A small binder for a Crossiella nucleoside 2-deoxyribosyltransferase domain protein

A leucine sits on a helix near the end of the target chain, with side chains from several strands of the binder gathered around it. The target is a nucleoside 2-deoxyribosyltransferase domain-containing protein from an unclassified Crossiella, and the sequence here may be just one domain of it. Our binder is a miniprotein of 76 residues. Every structure and binding effect we discuss is predicted by computer, and none is measured in a laboratory.

Here is the target: MRVLHCPDPVESVTSGPRLFLAGPSPRNSTASWRDEACAHLRKVQFAGVVLHPQSRPGEPAVPVEVQLRWDWQAGAHADAIVFWIPRVLPELPGLTSNFEFGLWARSGKAVLGAPPEAAEMAYLRGTAELFGVPQAETLPDALDQALLVLAA

And here is the starting binder: MKVGKPKLSEKDKQKLIDMAKKHNKKRLYAIIVDKKTGEEYYALTQIEFDKDGNALKMTIASFAPENVKIKSIKVE

In silico complex, binder last:
Amino acid sequence: MRVLHCPDPVESVTSGPRLFLAGPSPRNSTASWRDEACAHLRKVQFAGVVLHPQSRPGEPAVPVEVQLRWDWQAGAHADAIVFWIPRVLPELPGLTSNFEFGLWARSGKAVLGAPPEAAEMAYLRGTAELFGVPQAETLPDALDQALLVLAA
Amino acid sequence: MKVGKPKLSEKDKQKLIDMAKKHNKKRLYAIIVDKKTGEEYYALTQIEFDKDGNALKMTIASFAPENVKIKSIKVE
């Protein structure tokens, strides 16, 4: 398994499968849900490329313009997209993730993941139902559903 | 790099179907083995059933090569 971090060029990955780990990034955290996601993917022997929107450990966060362009490229080049949105208001609002889910909901490659207690998810879950987006209530299940998308 | 397309025997497919029905699940994990090398792989399987309980489609997500057999099935 390879992990490509922002801002490394997404277009440099020319073969798949490519899995984009979309969703809000925790502030002031030494661990992120993406660490757990990568651990699960290694356990199930995912041999593709993880498109990881957070900078490498010890590297600074990129400017918003750079992040925006990178996220767009990641969504466009990905073979599957996991949206993990563990929204907690006000600390983890995930507003950008709402927007990105709207962009990719009809792509056939998105999975919507959120714990049952995640705040303000009704519109996103309703959208997922309308467009047949697979849904999950745990991060491992969201990742497994994305692996099934890659295999389809 | 491309995802492998492991091909299970009809007997091994039936093992997955039977286990899925026994536990009332659509998704199962398996350990599958390359018959040539003995190398083990995880396989995530999903089975679509019709209203009568017949298997319509099986999707197998794995990086295993084509010629494999089931070593074990996990139900969780």

That leucine is Leu148. Its helix also presents Asp141 and Asp144, then a nonpolar stretch with Leu147, Leu150 and Ala151. Beside it lie the target's Val44, on another helix, and loops carrying Pro17 and Gln45 through Ala47. The binder offers Arg27 and Tyr29 to the aspartates, Tyr42 to Val44, and Phe63 to the loops. Each variant changes the template, meaning the best design so far, and is compared with it.

The glutamate 76 to lysine variant brings no predicted gain and no loss, so the template stands. This is the binder's C-terminal residue, and neither side chain makes steady contact with the target. Elsewhere the binder's Arg27 picks up a contact with the target's Gln145, but the charge reversal seems too remote to matter.

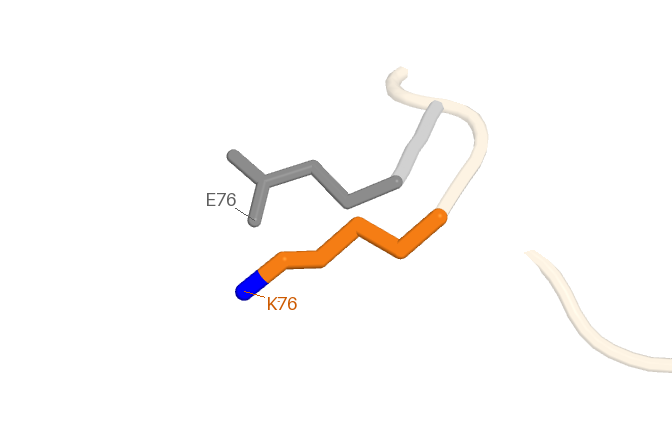
Glutamate 76 to lysine, with no target residue near enough to draw; in the close-ups the old side chain is gray, the new one orange and the target's residues blue. These views use one predicted model apiece and draw its polar contacts as dashes; the text counts only contacts that most of the models share.

As a variant of the template, alanine 61 to arginine is predicted to be a far weaker binder, and we drop it. Ala61, on the binder's third strand, rests against the target's Leu147 and Leu148. With arginine, the model cannot place the binder reliably, so we have no new contacts to read. Presumably a long, charged side chain cannot fit where a methyl group meets leucines.

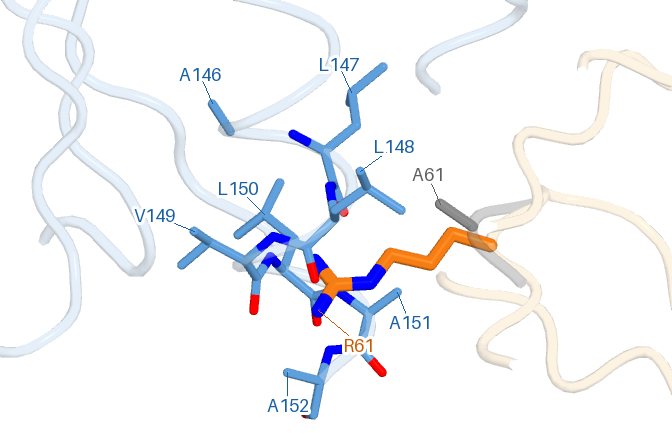
Alanine 61 to arginine, laid onto the earlier design's pose, with target residues Ala146 through Ala152.

The consequence of changing methionine 1 to tryptophan is roughly preserved binding in the model, and methionine stays. At the binder's N-terminus, Met1 touches the target's Ala47, while the indole ring lies against Pro17 and Leu150 instead. The binder's Tyr42 gains a side contact with Gln45, and its Thr59 loses Ala151. It looks like an even trade of one nonpolar resting place for another.

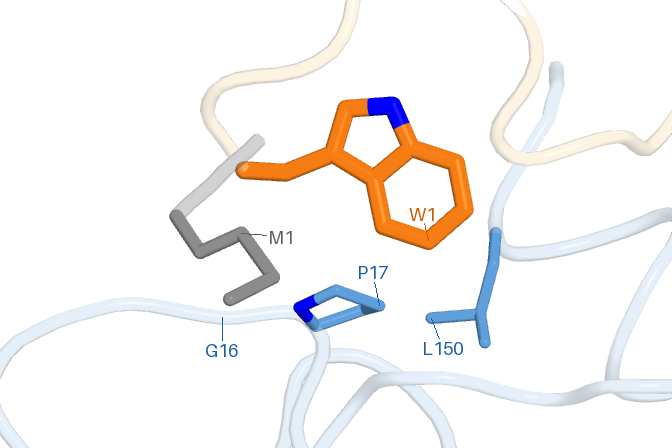
Methionine 1 to tryptophan, with the old binder laid onto the new pose, beside the target's Gly16, Pro17 and Leu150.

Changing leucine 44 to methionine in the binder is expected to lower affinity, so we keep leucine. From the second strand, Leu44 touches the target's Asp144 and Leu148. Methionine keeps Asp144 but exchanges Leu148 for Leu147, and the binder's Tyr29 no longer nestles against Asp144. Both residues are hydrophobic, so the likely difference is shape, with branched leucine filling this space better than a slender, flexible chain.

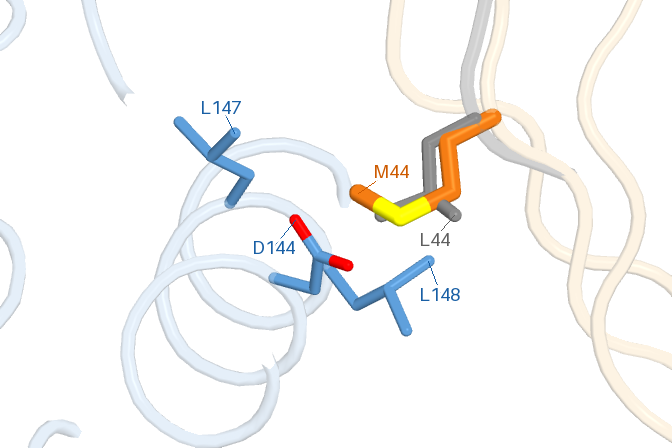
Leucine 44 to methionine, with the target's Asp144, Leu147 and Leu148.

In the tyrosine 42 to phenylalanine variant, predicted recognition of the target is better, and this becomes our template. Tyr42, also on the second strand, lies against the target's Val44 and makes a backbone hydrogen bond to Gln45. Phenylalanine leans on both residues, though that hydrogen bond is not seen here and the binder's Thr59 loses touch with Ala151. Perhaps the ring settles more easily beside valine without a hydroxyl that needs water or a polar partner.

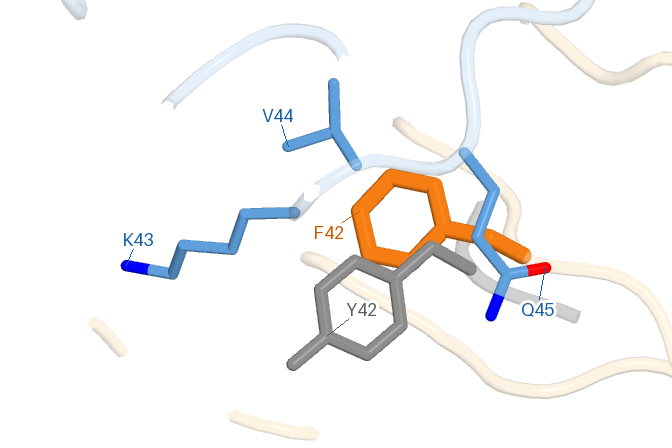
Tyrosine 42 to phenylalanine, with the target's Lys43, Val44 and Gln45.

The valine 33 to threonine variant comes out about level in predicted binding, and we leave it aside. This position on the binder's first strand has no lasting contact with the target in either form. Threonine has much the same branched shape as valine and suits a strand, which may be why its hydroxyl is tolerated.

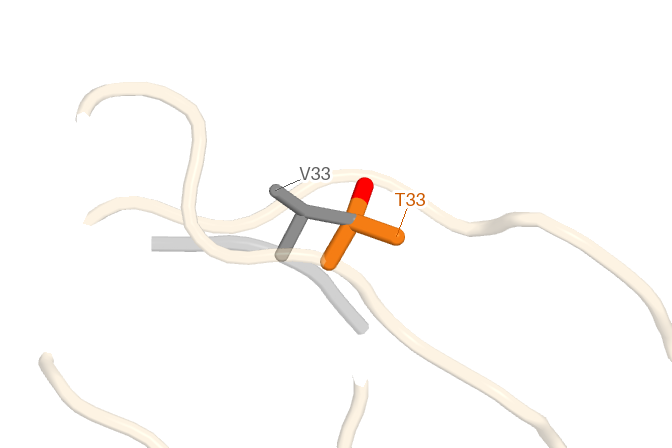
Valine 33 to threonine, with no target residue close enough to draw.

Set against the template, tyrosine 29 to histidine is a weaker binder in the prediction and goes no further. Tyr29, on the first strand, both hydrogen-bonds to the target's Asp144 and lies snugly against it. Histidine keeps the hydrogen bond, but its smaller ring loses the snug contact. So a polar partner for the aspartate appears to be only part of what tyrosine supplies.

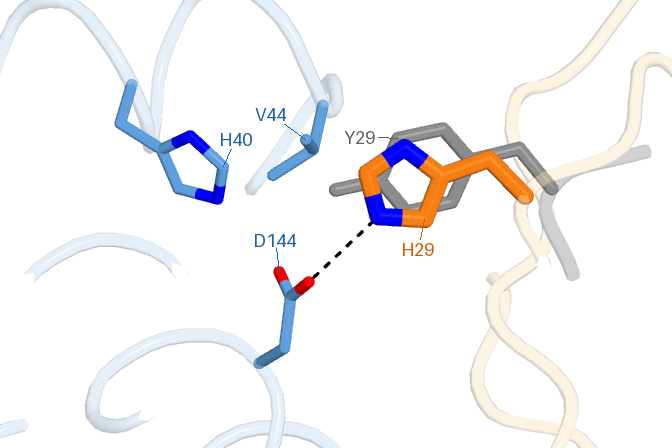
Tyrosine 29 to histidine, with the target's His40, Val44 and Asp144.

Changing valine 3 to serine results in weakened computed binding, and valine remains. In the current template, this residue of the binder's N-terminal loop touches the target's Pro17, Leu150 and Ala151. Serine holds none of them steadily, and the binder's Ala61 also loses Leu148. A small polar side chain probably has too little to offer this greasy patch.

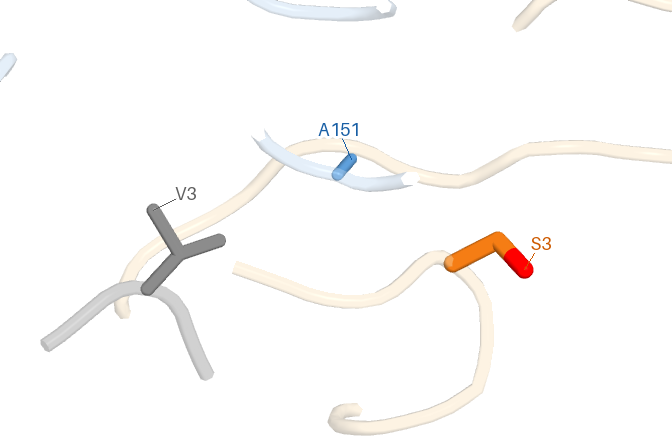
Valine 3 to serine, with the old binder laid onto the new pose, beside the target's Ala151.

Isoleucine 60 to leucine in the binder is expected to reduce affinity, and we pass over it. On the third strand, either residue only grazes the target's Ala151, so the contacts do not explain the loss. Isoleucine's greater liking for strands could be involved, but that is a guess.

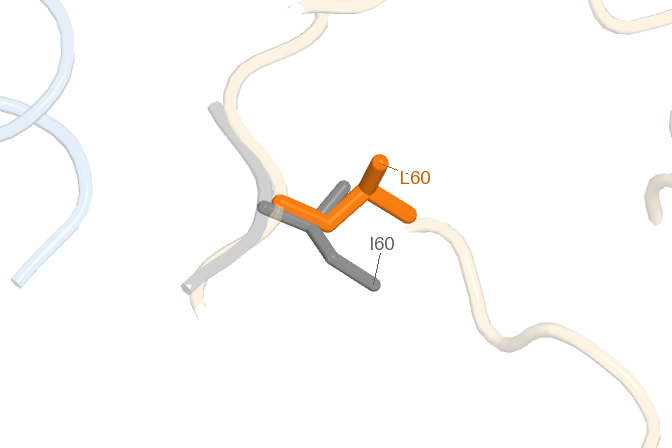
Isoleucine 60 to leucine, with no target residue near enough to be shown.

In the alanine 61 to valine variant, modelled recognition is poorer, so alanine stays. Valine keeps the contacts with the target's Leu147 and Leu148 and adds Ala151. Meanwhile, though, the binder's Val3 loses Leu150 and Ala151. Taken with the arginine result, this suggests a tight space where even modest extra bulk disturbs the neighbours.

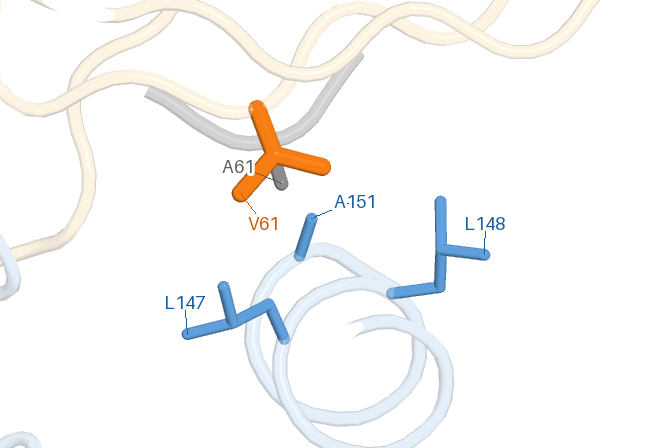
Alanine 61 to valine, with the target's Leu147, Leu148 and Ala151.

The arginine 27 to glutamate variant is one to drop, with weaker predicted binding. From the first strand, Arg27 forms a salt bridge with the target's Asp141 and lies along Gln145 and Leu148. Glutamate replaces all that with a hydrogen bond to Gln145, and a new backbone hydrogen bond between the binder's Met1 and the target's Gly16 does not make up the difference. The acidic end of this helix seems to favor a positive partner.

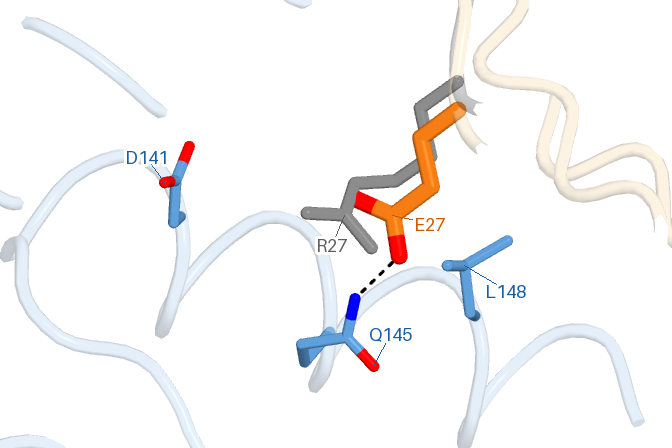
Arginine 27 to glutamate, with the target's Asp141, Gln145 and Leu148.

As a variant of the template, phenylalanine 42 to leucine is a much weaker binder by prediction, and we keep the ring. Leucine still touches the target's Val44 and shows the backbone hydrogen bond to Gln45, but no longer lies against Gln45 as phenylalanine does. That small shift hardly explains so large a loss. Since tyrosine also fares better than leucine, I infer that a broad, flat aromatic surface matters here.

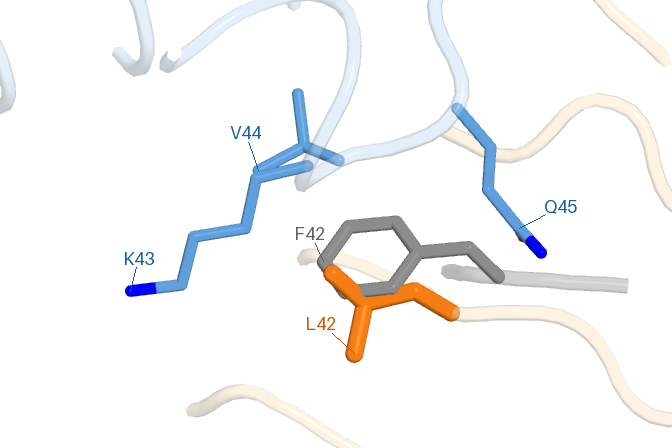
Phenylalanine 42 to leucine, with the target's Lys43, Val44 and Gln45.

The consequence of changing valine 3 to tryptophan is weakened binding in the model, leaving the template as it is. Tryptophan gives up the target's Pro17, keeps Leu150 and Ala151, and reaches Leu147, even hydrogen-bonding to its backbone. The binder's Lys5 also meets Ala151. But the binder's Ala61 loses both Leu147 and Leu148, so the big ring may win its contacts by prying the third strand off the helix.

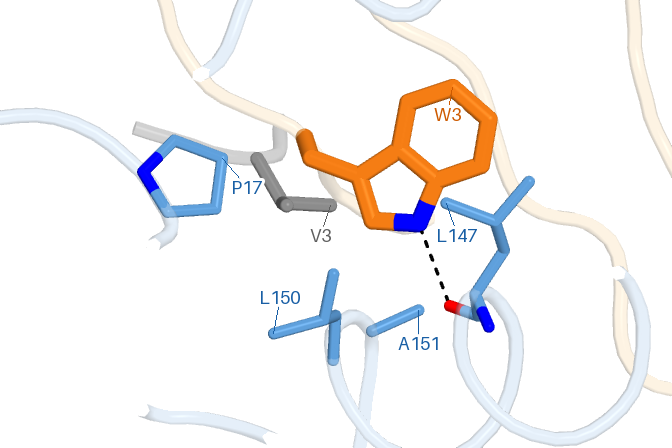
Valine 3 to tryptophan, with the target's Pro17, Leu147, Leu150 and Ala151.

Changing tyrosine 29 to aspartate in the binder is expected to lower affinity, and tyrosine is retained. The hydrogen bond and close contact with the target's Asp144 both vanish, leaving no steady contact at this position. The binder's Thr59 regains Ala151, while its Phe42 slips off Gln45. Like histidine, aspartate is probably too small for the job, and it also brings a negative charge toward an acidic residue.

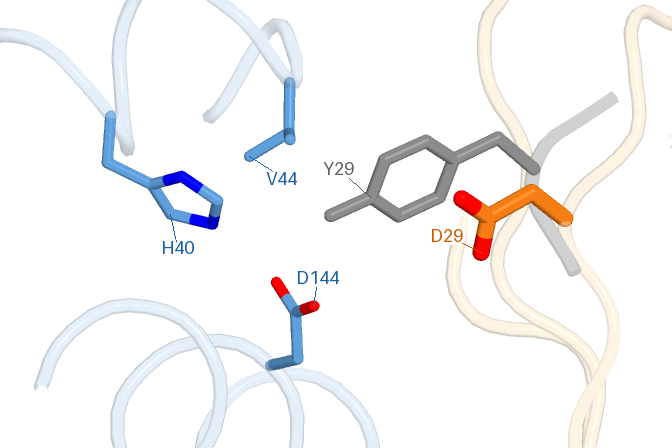
Tyrosine 29 to aspartate, with the target's His40, Val44 and Asp144.

In the valine 3 to isoleucine variant, predicted recognition is better, and we adopt it as the template, with Phe42 still in place. Isoleucine stays on the target's Leu150 and Ala151 and lets go of Pro17, so the contacts alone do not explain the gain. A reading that fits serine and tryptophan too is that this spot rewards a little more nonpolar bulk, provided the binder's Ala61 stays seated.

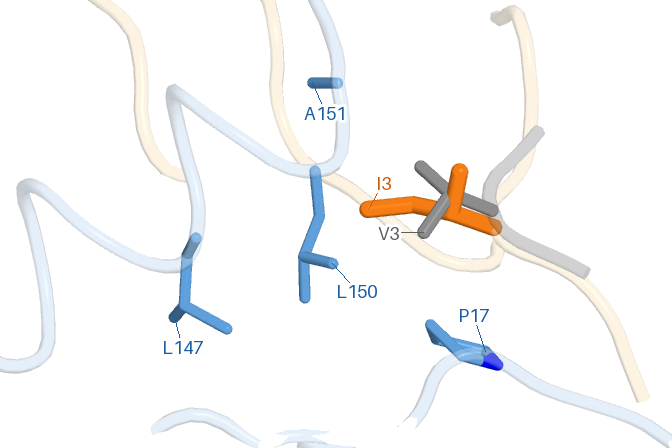
Valine 3 to isoleucine, with the target's Pro17, Leu147, Leu150 and Ala151.

The glutamine 46 to glutamate variant shows no clear gain or loss in predicted binding, so glutamine stays. Gln46, on the binder's second strand, rests against the target's Leu148, and glutamate does likewise. The contact plausibly comes from the carbon stem they share.

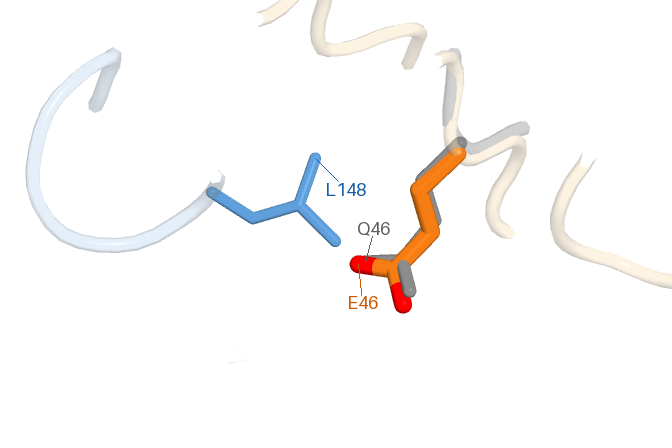
Glutamine 46 to glutamate, with the target's Leu148.

Compared with the template, glutamine 46 to lysine is predicted to be about as effective a binder, and it is not carried forward. Lysine, too, lies against the target's Leu148. With neutral, negative and positive tips all faring alike, charge appears to matter little here.

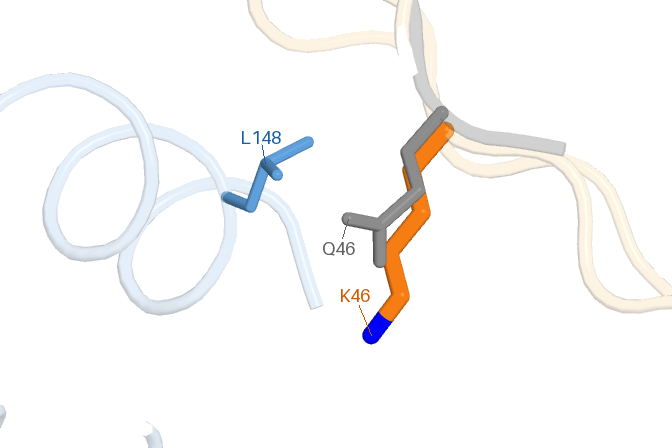
Glutamine 46 to lysine, with the target's Leu148.

The best design overall therefore carries tyrosine 42 to phenylalanine and valine 3 to isoleucine. It is predicted to bind far better than the starting design, with a confidently modelled interface in which the binder's Phe42 does show the backbone hydrogen bond to the target's Gln45.

Here is its sequence: MKIGKPKLSEKDKQKLIDMAKKHNKKRLYAIIVDKKTGEEYFALTQIEFDKDGNALKMTIASFAPENVKIKSIKVE

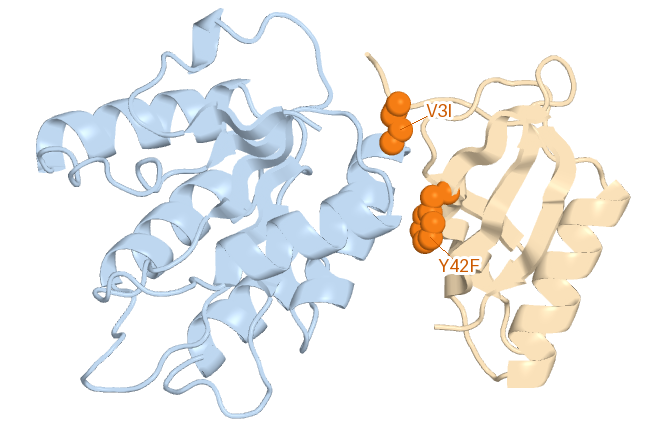
The whole final complex, with the target pale blue, the binder pale orange and the side chains that differ from the start as orange spheres.

So what does this target want? Along the nonpolar part of its helix, the predictions favor a close fit: alanine at binder position 61 against Leu147 and Leu148, leucine at 44 against those leucines and Asp144, and isoleucine at 3 against Leu150 and Ala151. At the acidic end, they favor arginine at 27 for Asp141 and tyrosine at 29 for Asp144. Against the target's Val44 and Gln45, they favor an aromatic ring at 42, preferably phenylalanine. The binder's Thr59 on Leu148, and its Phe63 on the target's Pro17, Phe46 and Ala47, complete the interface, though neither is varied here.

Binder positions 1, 33, 46 and 76 tolerate the changes tried. The predictions argue against extra bulk at 61, a tiny polar or very large residue at 3, acids at 27 or 29, histidine at 29, methionine at 44, and leucine at 42 or 60. Above all, they favor side chains that fill their own space while leaving their neighbours seated on the target.